# Nanobody swaps against a RusA family endodeoxyribonuclease

A methionine on a target loop stood out at this site, with several nanobody residues gathered around its flexible side chain. The target was a bacterial RusA family crossover junction endodeoxyribonuclease. All structures and effects on binding described here were computed, not measured, and may be mistaken.

Target sequence: MIWTDHSVIRGPMGGVLYPVCPVPAPRQVRSDKWKPRPMVQKYRAFRDHIRLLKPRVENGAEIIFYLPMPKSWSKKKKSEMDGQPHRQTPDLDNLAKSFLDSVFDSDAHFSALCLEKYWAKQGGIEVVNEQG

Starting nanobody: QVQLQESGGGLVQAGGSLRLSCAASGTDISTLPMGWYRQAPGKQREWVAGISIAGGTSYADFVKGRFTISRDNAKNTVFLQMNSLKPEDTAVYYCNRLIPYSDVDDLPWGKGTQVTVSS

Computed backbone of the complex, before any changes:
Amino acid sequence: MIWTDHSVIRGPMGGVLYPVCPVPAPRQVRSDKWKPRPMVQKYRAFRDHIRLLKPRVENGAEIIFYLPMPKSWSKKKKSEMDGQPHRQTPDLDNLAKSFLDSVFDSDAHFSALCLEKYWAKQGGIEVVNEQG
Amino acid sequence: QVQLQESGGGLVQAGGSLRLSCAASGTDISTLPMGWYRQAPGKQREWVAGISIAGGTSYADFVKGRFTISRDNAKNTVFLQMNSLKPEDTAVYYCNRLIPYSDVDDLPWGKGTQVTVSS
């Protein structure tokens, strides 16, 4: 719970924060039908979770990925890095593909989207739709 | 070390306007989502407005339509234009970077700037 409003979970940009760790889209191969690799299993679990949540994502939305800070970082390091830009893998476009493919059953098309990713204490995806 | 210096507060009559500034040092705000918070006596600090690195803005319902957040990355400064002020807006105003999940008490807060709106 990031905000004091008990009826809505709000992210730090005032959007809807989904407390689901972002997962990049994997390239699935033929053998994954029989014994999916762990990365494909993780993606499928993520997709199923997103589809239960049914996020509303409008054209022109900001989609903000929060990636968990490594457990190996000291308390001091985590304090310094919390909320800082995440500039490592997974790539931002792979995270967006995974999320959008999970939200939309058919081809999705947008003329505008903004994508950002940051370090955070826990994984999350915040969707900030334009004021409607 | 990160330092935040808020300014521009003061005493104003209801319906009036103020422009708050937040000068940052020890951090580059052009790479951070930034926001304004406020705290009235006896209350918890509450989020007021945010601005993303792409320039997207968002506002708490209680200030929507009256306040405008902006930034000047060259000056490493964030602003809050406050119009149509109400006595309920009386609080100390603070800026900081935005973080999810974490208790914001761990952030490096400035002294804030007092805004007092008389009826």

Numbering runs sequentially along each chain, not by an antibody scheme. Residues belong to the binder unless marked as the target's.

At the start, framework Trp47 and parts of CDR2 and CDR3 surrounded that methionine, target Met13. CDR2 also met the strands carrying target Glu62 and Glu116, CDR1 touched target Gln84 and Tyr118, and CDR3 reached target Asp82 and Gly123. A script chose the swaps, applying each step to the running best.

## Step 1: L32I + R97K

With L32I + R97K, the modelled interface improved, and the variant became the running best. In CDR1, Ile32 kept leucine's contact with target Gln84 and added target Pro85. In CDR3, Lys97 still hydrogen-bonded to the backbone of target Asp82 but lacked arginine's bond to target Ser79. Trp47 also lost its bond to the backbone of target Pro12. Closer CDR1 packing may have outweighed these losses, though neither swap was tested alone.

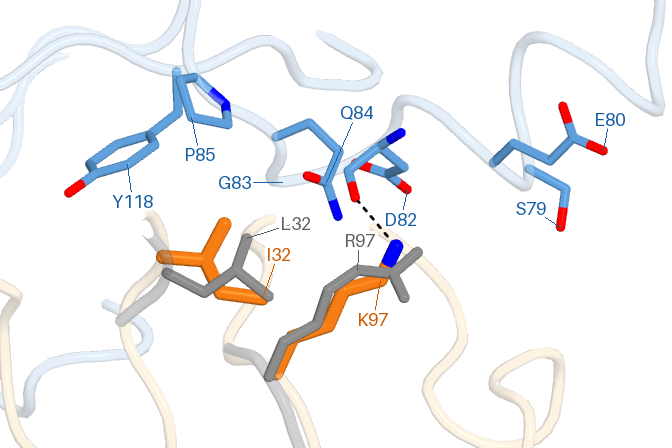
R97K and L32I near target Ser79, Asp82, Gln84 and Pro85, with old side chains gray, new ones orange and target residues blue. In every panel, a dashed line is a polar contact in that particular model; the description keeps to bonds found in a majority of the models.

## Step 2: G56V + P100N + Y101E + S102G

G56V + P100N + Y101E + S102G was expected to be a much weaker binder and was dropped. No reliable pose emerged. Pro100 had rested against target Pro12, Tyr66 and Ala120, and Tyr101 against target Leu17, Pro19, Gln122 and Gly123. Polar replacements plausibly suited this largely nonpolar surface poorly. However, hydrogen bonds from Ser102 to target Asp82 and from the Gly56 backbone to target Glu62 were also at stake.

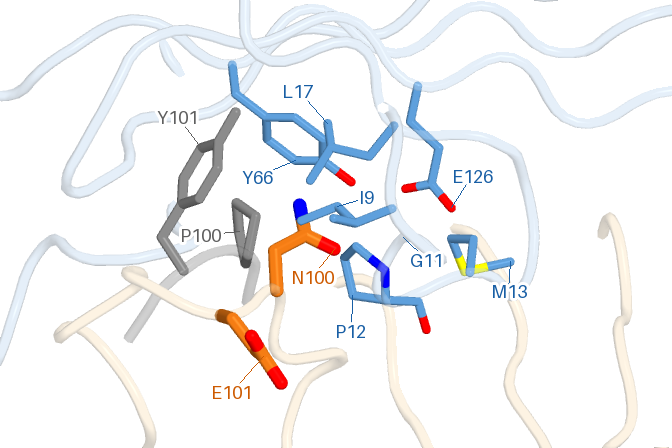
Y101E and P100N laid onto the earlier design's pose, near target Pro12, Leu17 and Tyr66.

## Step 3: T31E + I53V + A54L + I99T

The modelled interface improved with T31E + I53V + A54L + I99T, and all four swaps were carried forward. Glu31 stayed against target Pro85 and added a salt bridge to target Arg87. In CDR2, position 53 shifted from target Glu116 to Tyr118, while the larger Leu54 covered target Cys114 and Glu116. Thr99 gave target Asp82 a hydrogen bond that isoleucine could not supply.

Elsewhere, Asp106 paired with target Lys121 and Trp47 recovered its bond, while Ile32 left target Pro85 and Tyr101 left target Pro19. Better polar matching probably helped, but no single swap could be credited.

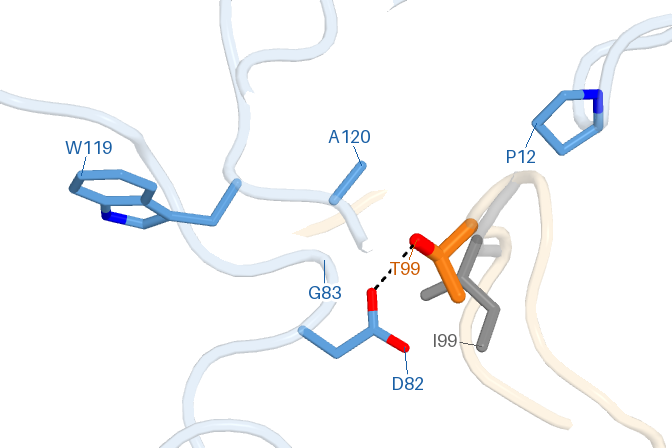
I99T beside target Asp82, Gly83 and Trp119.

## Step 4: I32P + L54I + L98F + S102N

I32P + L54I + L98F + S102N made the modelled interface deteriorate sharply and was discarded. Phe98 kept leucine's contact with target Pro12 but not target Met13. Asn102 only grazed target Asp82, where serine had hydrogen-bonded, and Trp47 lost its bond again. Ile54 kept the same partners, and Pro32 added target Gly83. New backbone bonds from Asp28 and Val53, to target Gln84 and Tyr118 respectively, apparently could not compensate.

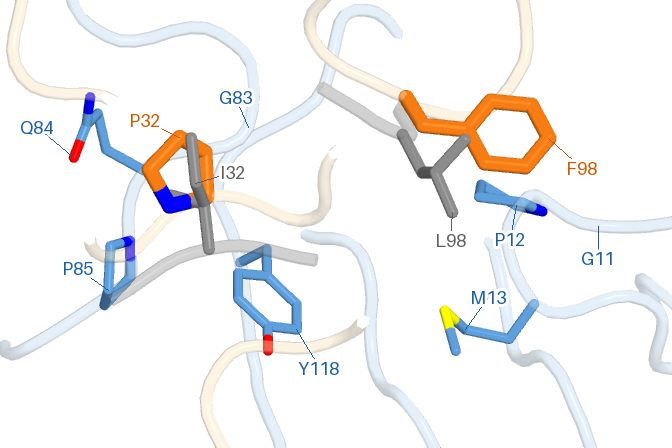
I32P and L98F near target Pro12, Met13, Gly83 and Gln84.

## Step 5: P33W + I51W + L54H + Y101N

A far weaker binder was expected from P33W + I51W + L54H + Y101N, so the running best stood. The model could not place the variant with confidence. Tryptophans may have crowded the surroundings of target Met13, which Pro33 had contacted and Ile51 had brushed. The variant also gave up the Tyr101 ring and the leucine covering target Cys114, leaving several possible causes.

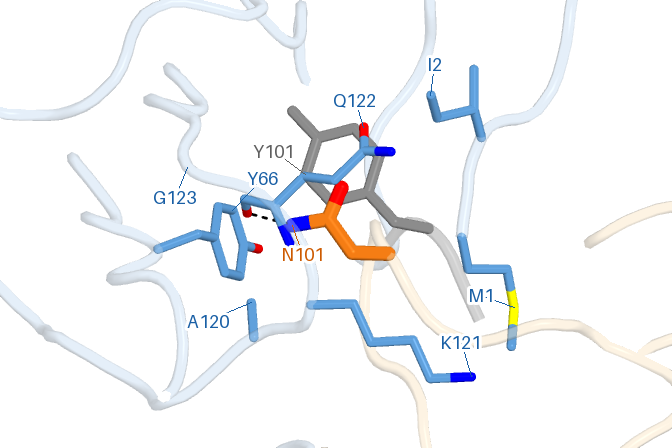
Y101N near target Ile2, Lys121, Gln122 and Gly123.

## Step 6: Y59F

Y59F left the modelled interface essentially unchanged and was not kept. Neither residue made lasting contact with the target from this CDR2 position, so removing the hydroxyl presumably cost nothing.

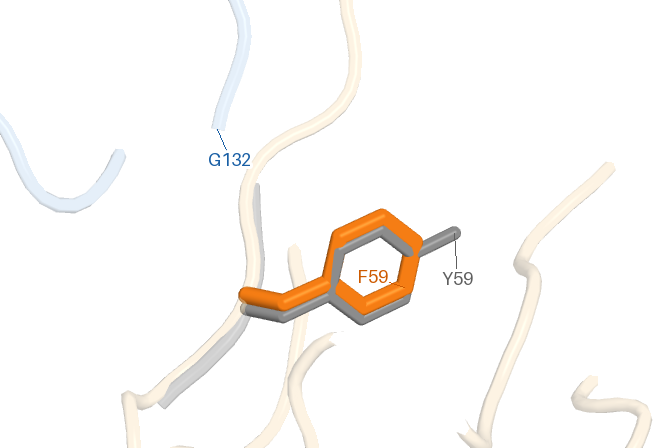
Y59F with target Gly132.

## Step 7: P33G + P100E

Under P33G + P100E, the modelled interface deteriorated badly, and the pair was rejected. No dependable pose remained. Glycine removed the ring that had lain against target Met13 and Tyr118, while glutamate brought charge to the patch around target Pro12 and Tyr66. Either swap could have spoiled the packing or loosened its loop.

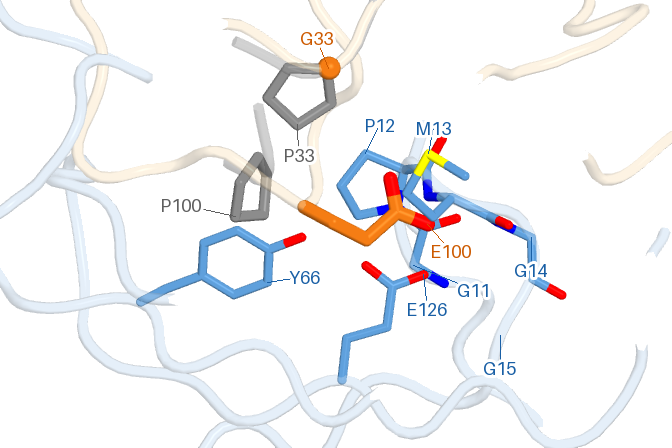
P100E and P33G laid onto the earlier design's pose, near target Pro12, Met13 and Tyr66.

## Step 8: I51L

I51L was expected to bind about as well as the running best, which stayed in place. Both isomers merely skimmed target Met13 from CDR2, so moving the side-chain branch seemed to matter little.

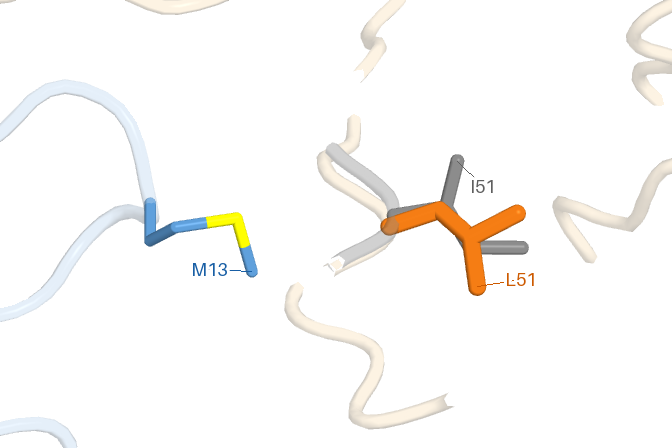
I51L beside target Met13.

## Step 9: E31F + S52A + L54K + K97T

The modelled interface deteriorated greatly with E31F + S52A + L54K + K97T, and the set was abandoned. No trustworthy pose was found. Phenylalanine could not form Glu31's salt bridge to target Arg87, nor alanine Ser52's side-chain bond to target Glu62. Threonine was probably too short to reach the backbone of target Asp82, and Lys54 brought charge near target Cys114. Their separate costs remained unknown.

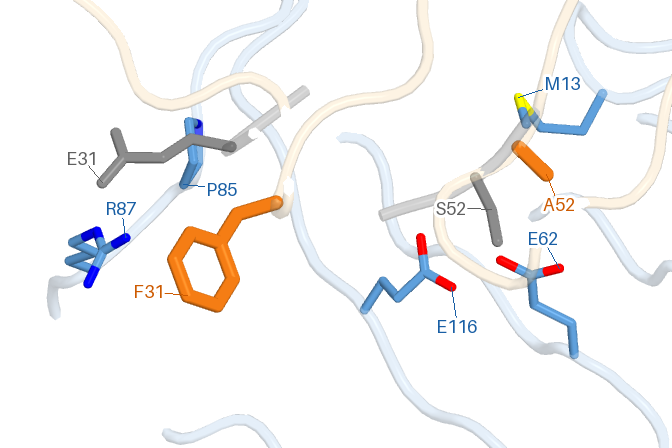
E31F and S52A near target Met13, Glu62, Pro85 and Arg87.

## Step 10: I32L + L54P + T57I + P100M

I32L + L54P + T57I + P100M was expected to be a weaker binder and went no further. Leu32 added target Gly83, Pro54 kept leucine's partners, and position 57 remained peripheral. Met100 left target Ala120 and stretched to target Leu17, Gln122 and Gly123, all partners of Tyr101. The tyrosine lost its packing and hydrogen bond at target Gly123, suggesting that methionine competed for its space. Glu31 also slipped off target Pro85.

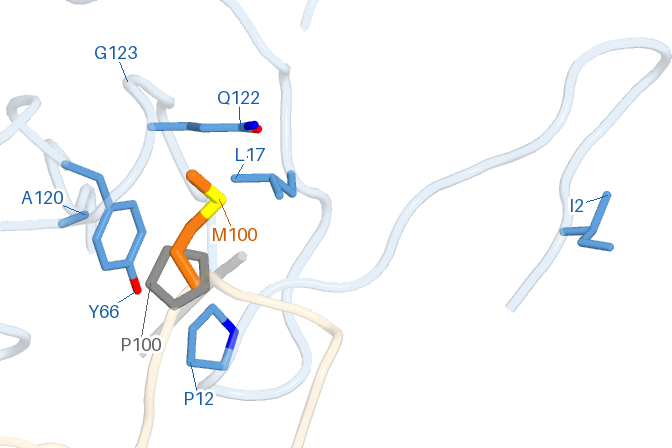
P100M among target Pro12, Leu17, Tyr66, Gln122 and Gly123.

## Step 11: Y59R

After Y59R, the modelled interface was much the same, and tyrosine was retained. Arginine found no stable partner on the target either. Like Y59F, this suggested that the position lay outside the working interface.

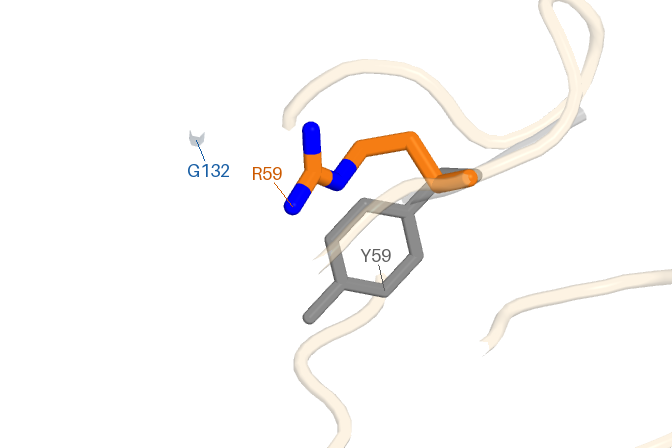
Y59R with target Gly132.

## Step 12: G56R

G56R was expected to be neither a stronger nor a weaker binder and was not adopted. Glycine had only brushed target Met13, whereas arginine lay against target Glu62 and hydrogen-bonded to the backbone of target Gly60. Ser52 lost its contact with target Met13. That loss, or the cost of ordering a long side chain, may have cancelled the gain.

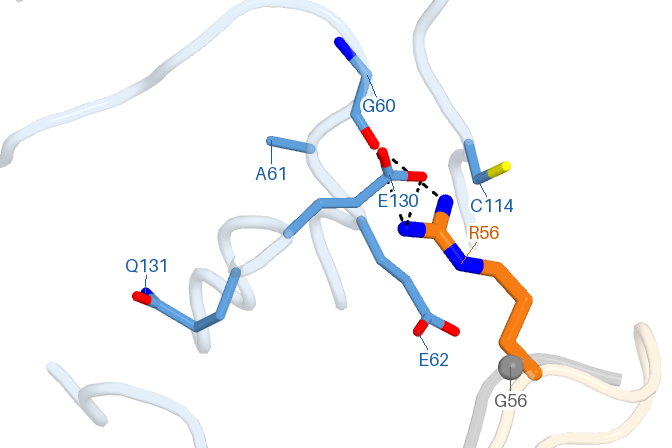
G56R near target Gly60, Ala61 and Glu62.

## Step 13: I32V + L54K + Y101L + D106N

With I32V + L54K + Y101L + D106N, a much weaker binder was expected, and the running best was unchanged. The pose became uncertain. Leu101 was hydrophobic but lacked tyrosine's flat ring and hydroxyl, and Asn106 lacked the charge that had paired with target Lys121. The shorter Val32 near target Gln84 and the charged Lys54 could also have contributed.

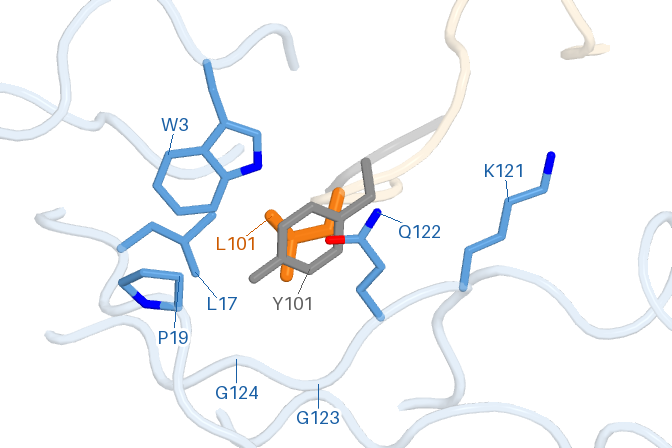
Y101L near target Leu17, Pro19, Gln122 and Gly123.

## Step 14: Y59F + Y101S

Y59F + Y101S caused the modelled interface to deteriorate steeply and was set aside. Tyr101 had packed against target Ile2, Leu17, Gln122 and Gly123, hydrogen-bonding to the backbone of the last. Serine touched only target Lys121, and neighbouring Ser102 lost its bond to target Asp82. Phe59 still made no steady contact and had been neutral alone, so Y101S was the likely cause.

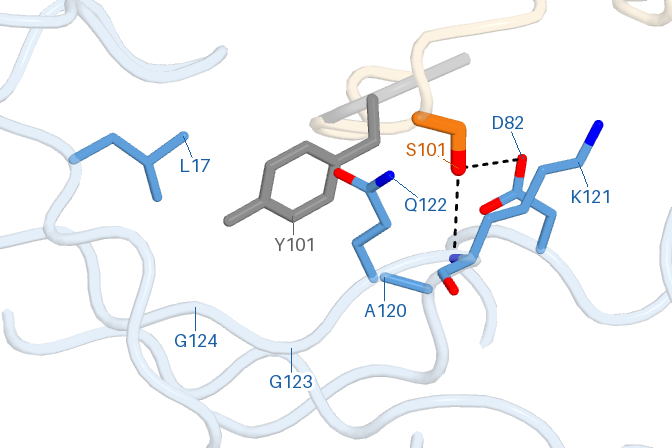
Y101S near target Leu17, Asp82, Lys121 and Gly123.

## Step 15: Y101Q

On its own, Y101Q was expected to give a far weaker binder, so tyrosine stayed. Glutamine, like serine, exchanged tyrosine's contacts for target Lys121, and the bond from Ser102 to target Asp82 disappeared again. Hydrogen-bonding ability was apparently not enough. The ring probably both filled this site and positioned the adjacent stretch of CDR3.

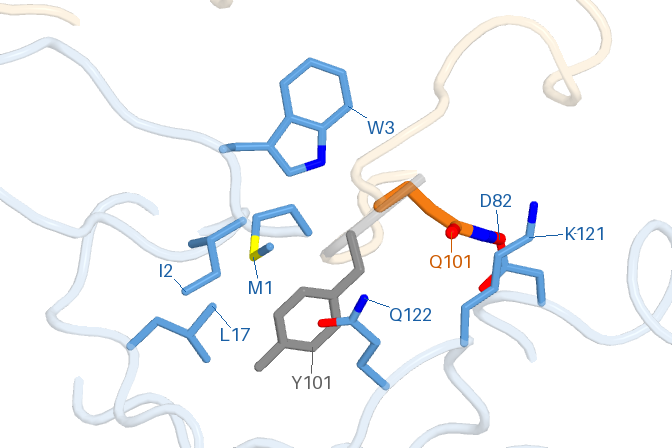
Y101Q near target Ile2, Leu17, Asp82 and Lys121.

## Step 16: K97H + T99S

The modelled interface deteriorated markedly after K97H + T99S, and neither swap was kept. His97 hardly reached target Asp82 and Gly83, losing lysine's hydrogen bond. Ser99 still bonded to target Asp82 but no longer packed against it, and Glu31 left target Pro85. Ser99 and Tyr37 picked up target Met1, and Trp47 picked up target Trp3. These terminal contacts seemingly could not replace the hold on the target's Asp82 loop.

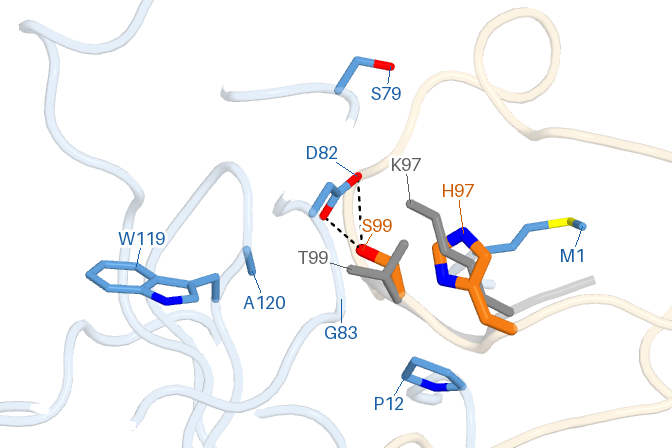
T99S and K97H near target Met1, Ser79, Asp82 and Gly83.

## Step 17: P33L

P33L was expected to be a stronger binder and became the running best. From CDR1, leucine kept proline's contacts with target Met13 and Tyr118 and extended to target Ile64 and Tyr66. Ser52 regained a hydrogen bond to target Glu116 while losing contact with target Met13. Leucine probably filled spare hydrophobic space. Glycine and tryptophan may have been too small and too large, although both had been tried only alongside other swaps.

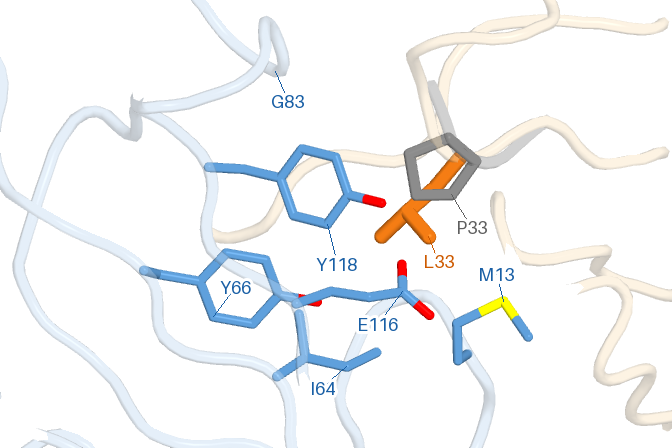
P33L among target Met13, Ile64, Tyr66 and Tyr118.

## Step 18: G50I

With G50I, the modelled interface deteriorated severely, and glycine was retained. No convincing pose survived. Gly50, in CDR2, had scarcely touched target Met13, so lost contacts did not explain the result. More likely, a branched side chain took up room that the target loop needed.

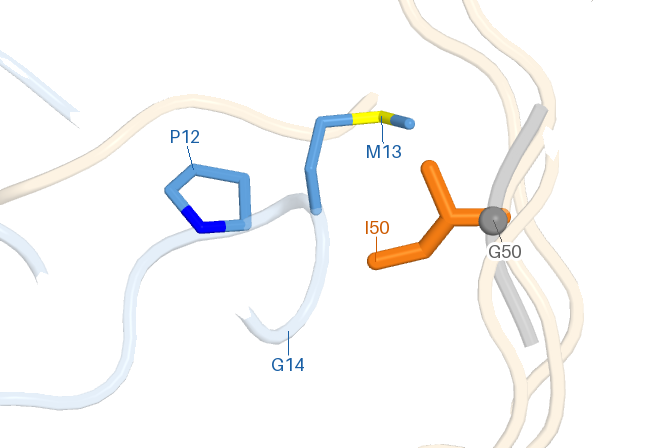
G50I beside target Pro12, Met13 and Gly14.

## The final design

The best design overall came from step 17 and carried T31E + L32I + P33L + I53V + A54L + R97K + I99T. It was expected to be a far stronger binder than the starting nanobody, and its interface was predicted with confidence.

Final nanobody: QVQLQESGGGLVQAGGSLRLSCAASGTDISEILMGWYRQAPGKQREWVAGISVLGGTSYADFVKGRFTISRDNAKNTVFLQMNSLKPEDTAVYYCNKLTPYSDVDDLPWGKGTQVTVSS

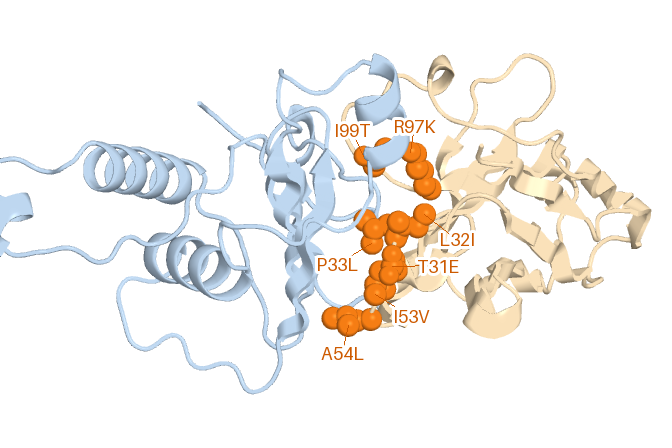
The whole final complex, with the target pale blue, the binder pale orange and side chains that differ from the start as orange spheres.

## What the predictions favored

The predictions favored well-fitted hydrophobic side chains around the target's methionine loop and nearby strands. Single swaps gave the clearest evidence: leucine at 33 against target Met13, Ile64, Tyr66 and Tyr118, glycine at 50 to leave room, and tyrosine at 101 against target Leu17, Gln122 and Gly123. Trp47, Leu98 and the compact Pro100 enclosed target Pro12, while Val53 and Leu54 covered the strand bearing target Cys114 and Tyr118.

The favored polar contacts had less direct support. Lys97, Thr99 and Ser102 hydrogen-bonded to target Asp82, and Ser52 to target Glu62 and Glu116. The acidic Glu31 and Asp106 paired with target Arg87 and Lys121, respectively.

The modelling argued against bulk at 50 and against replacing Tyr101. More tentatively, it disfavored polar or long side chains at 100 and swaps that loosened the hold on target Asp82. The single swaps tried at 51, 56 and 59 offered no predicted gain.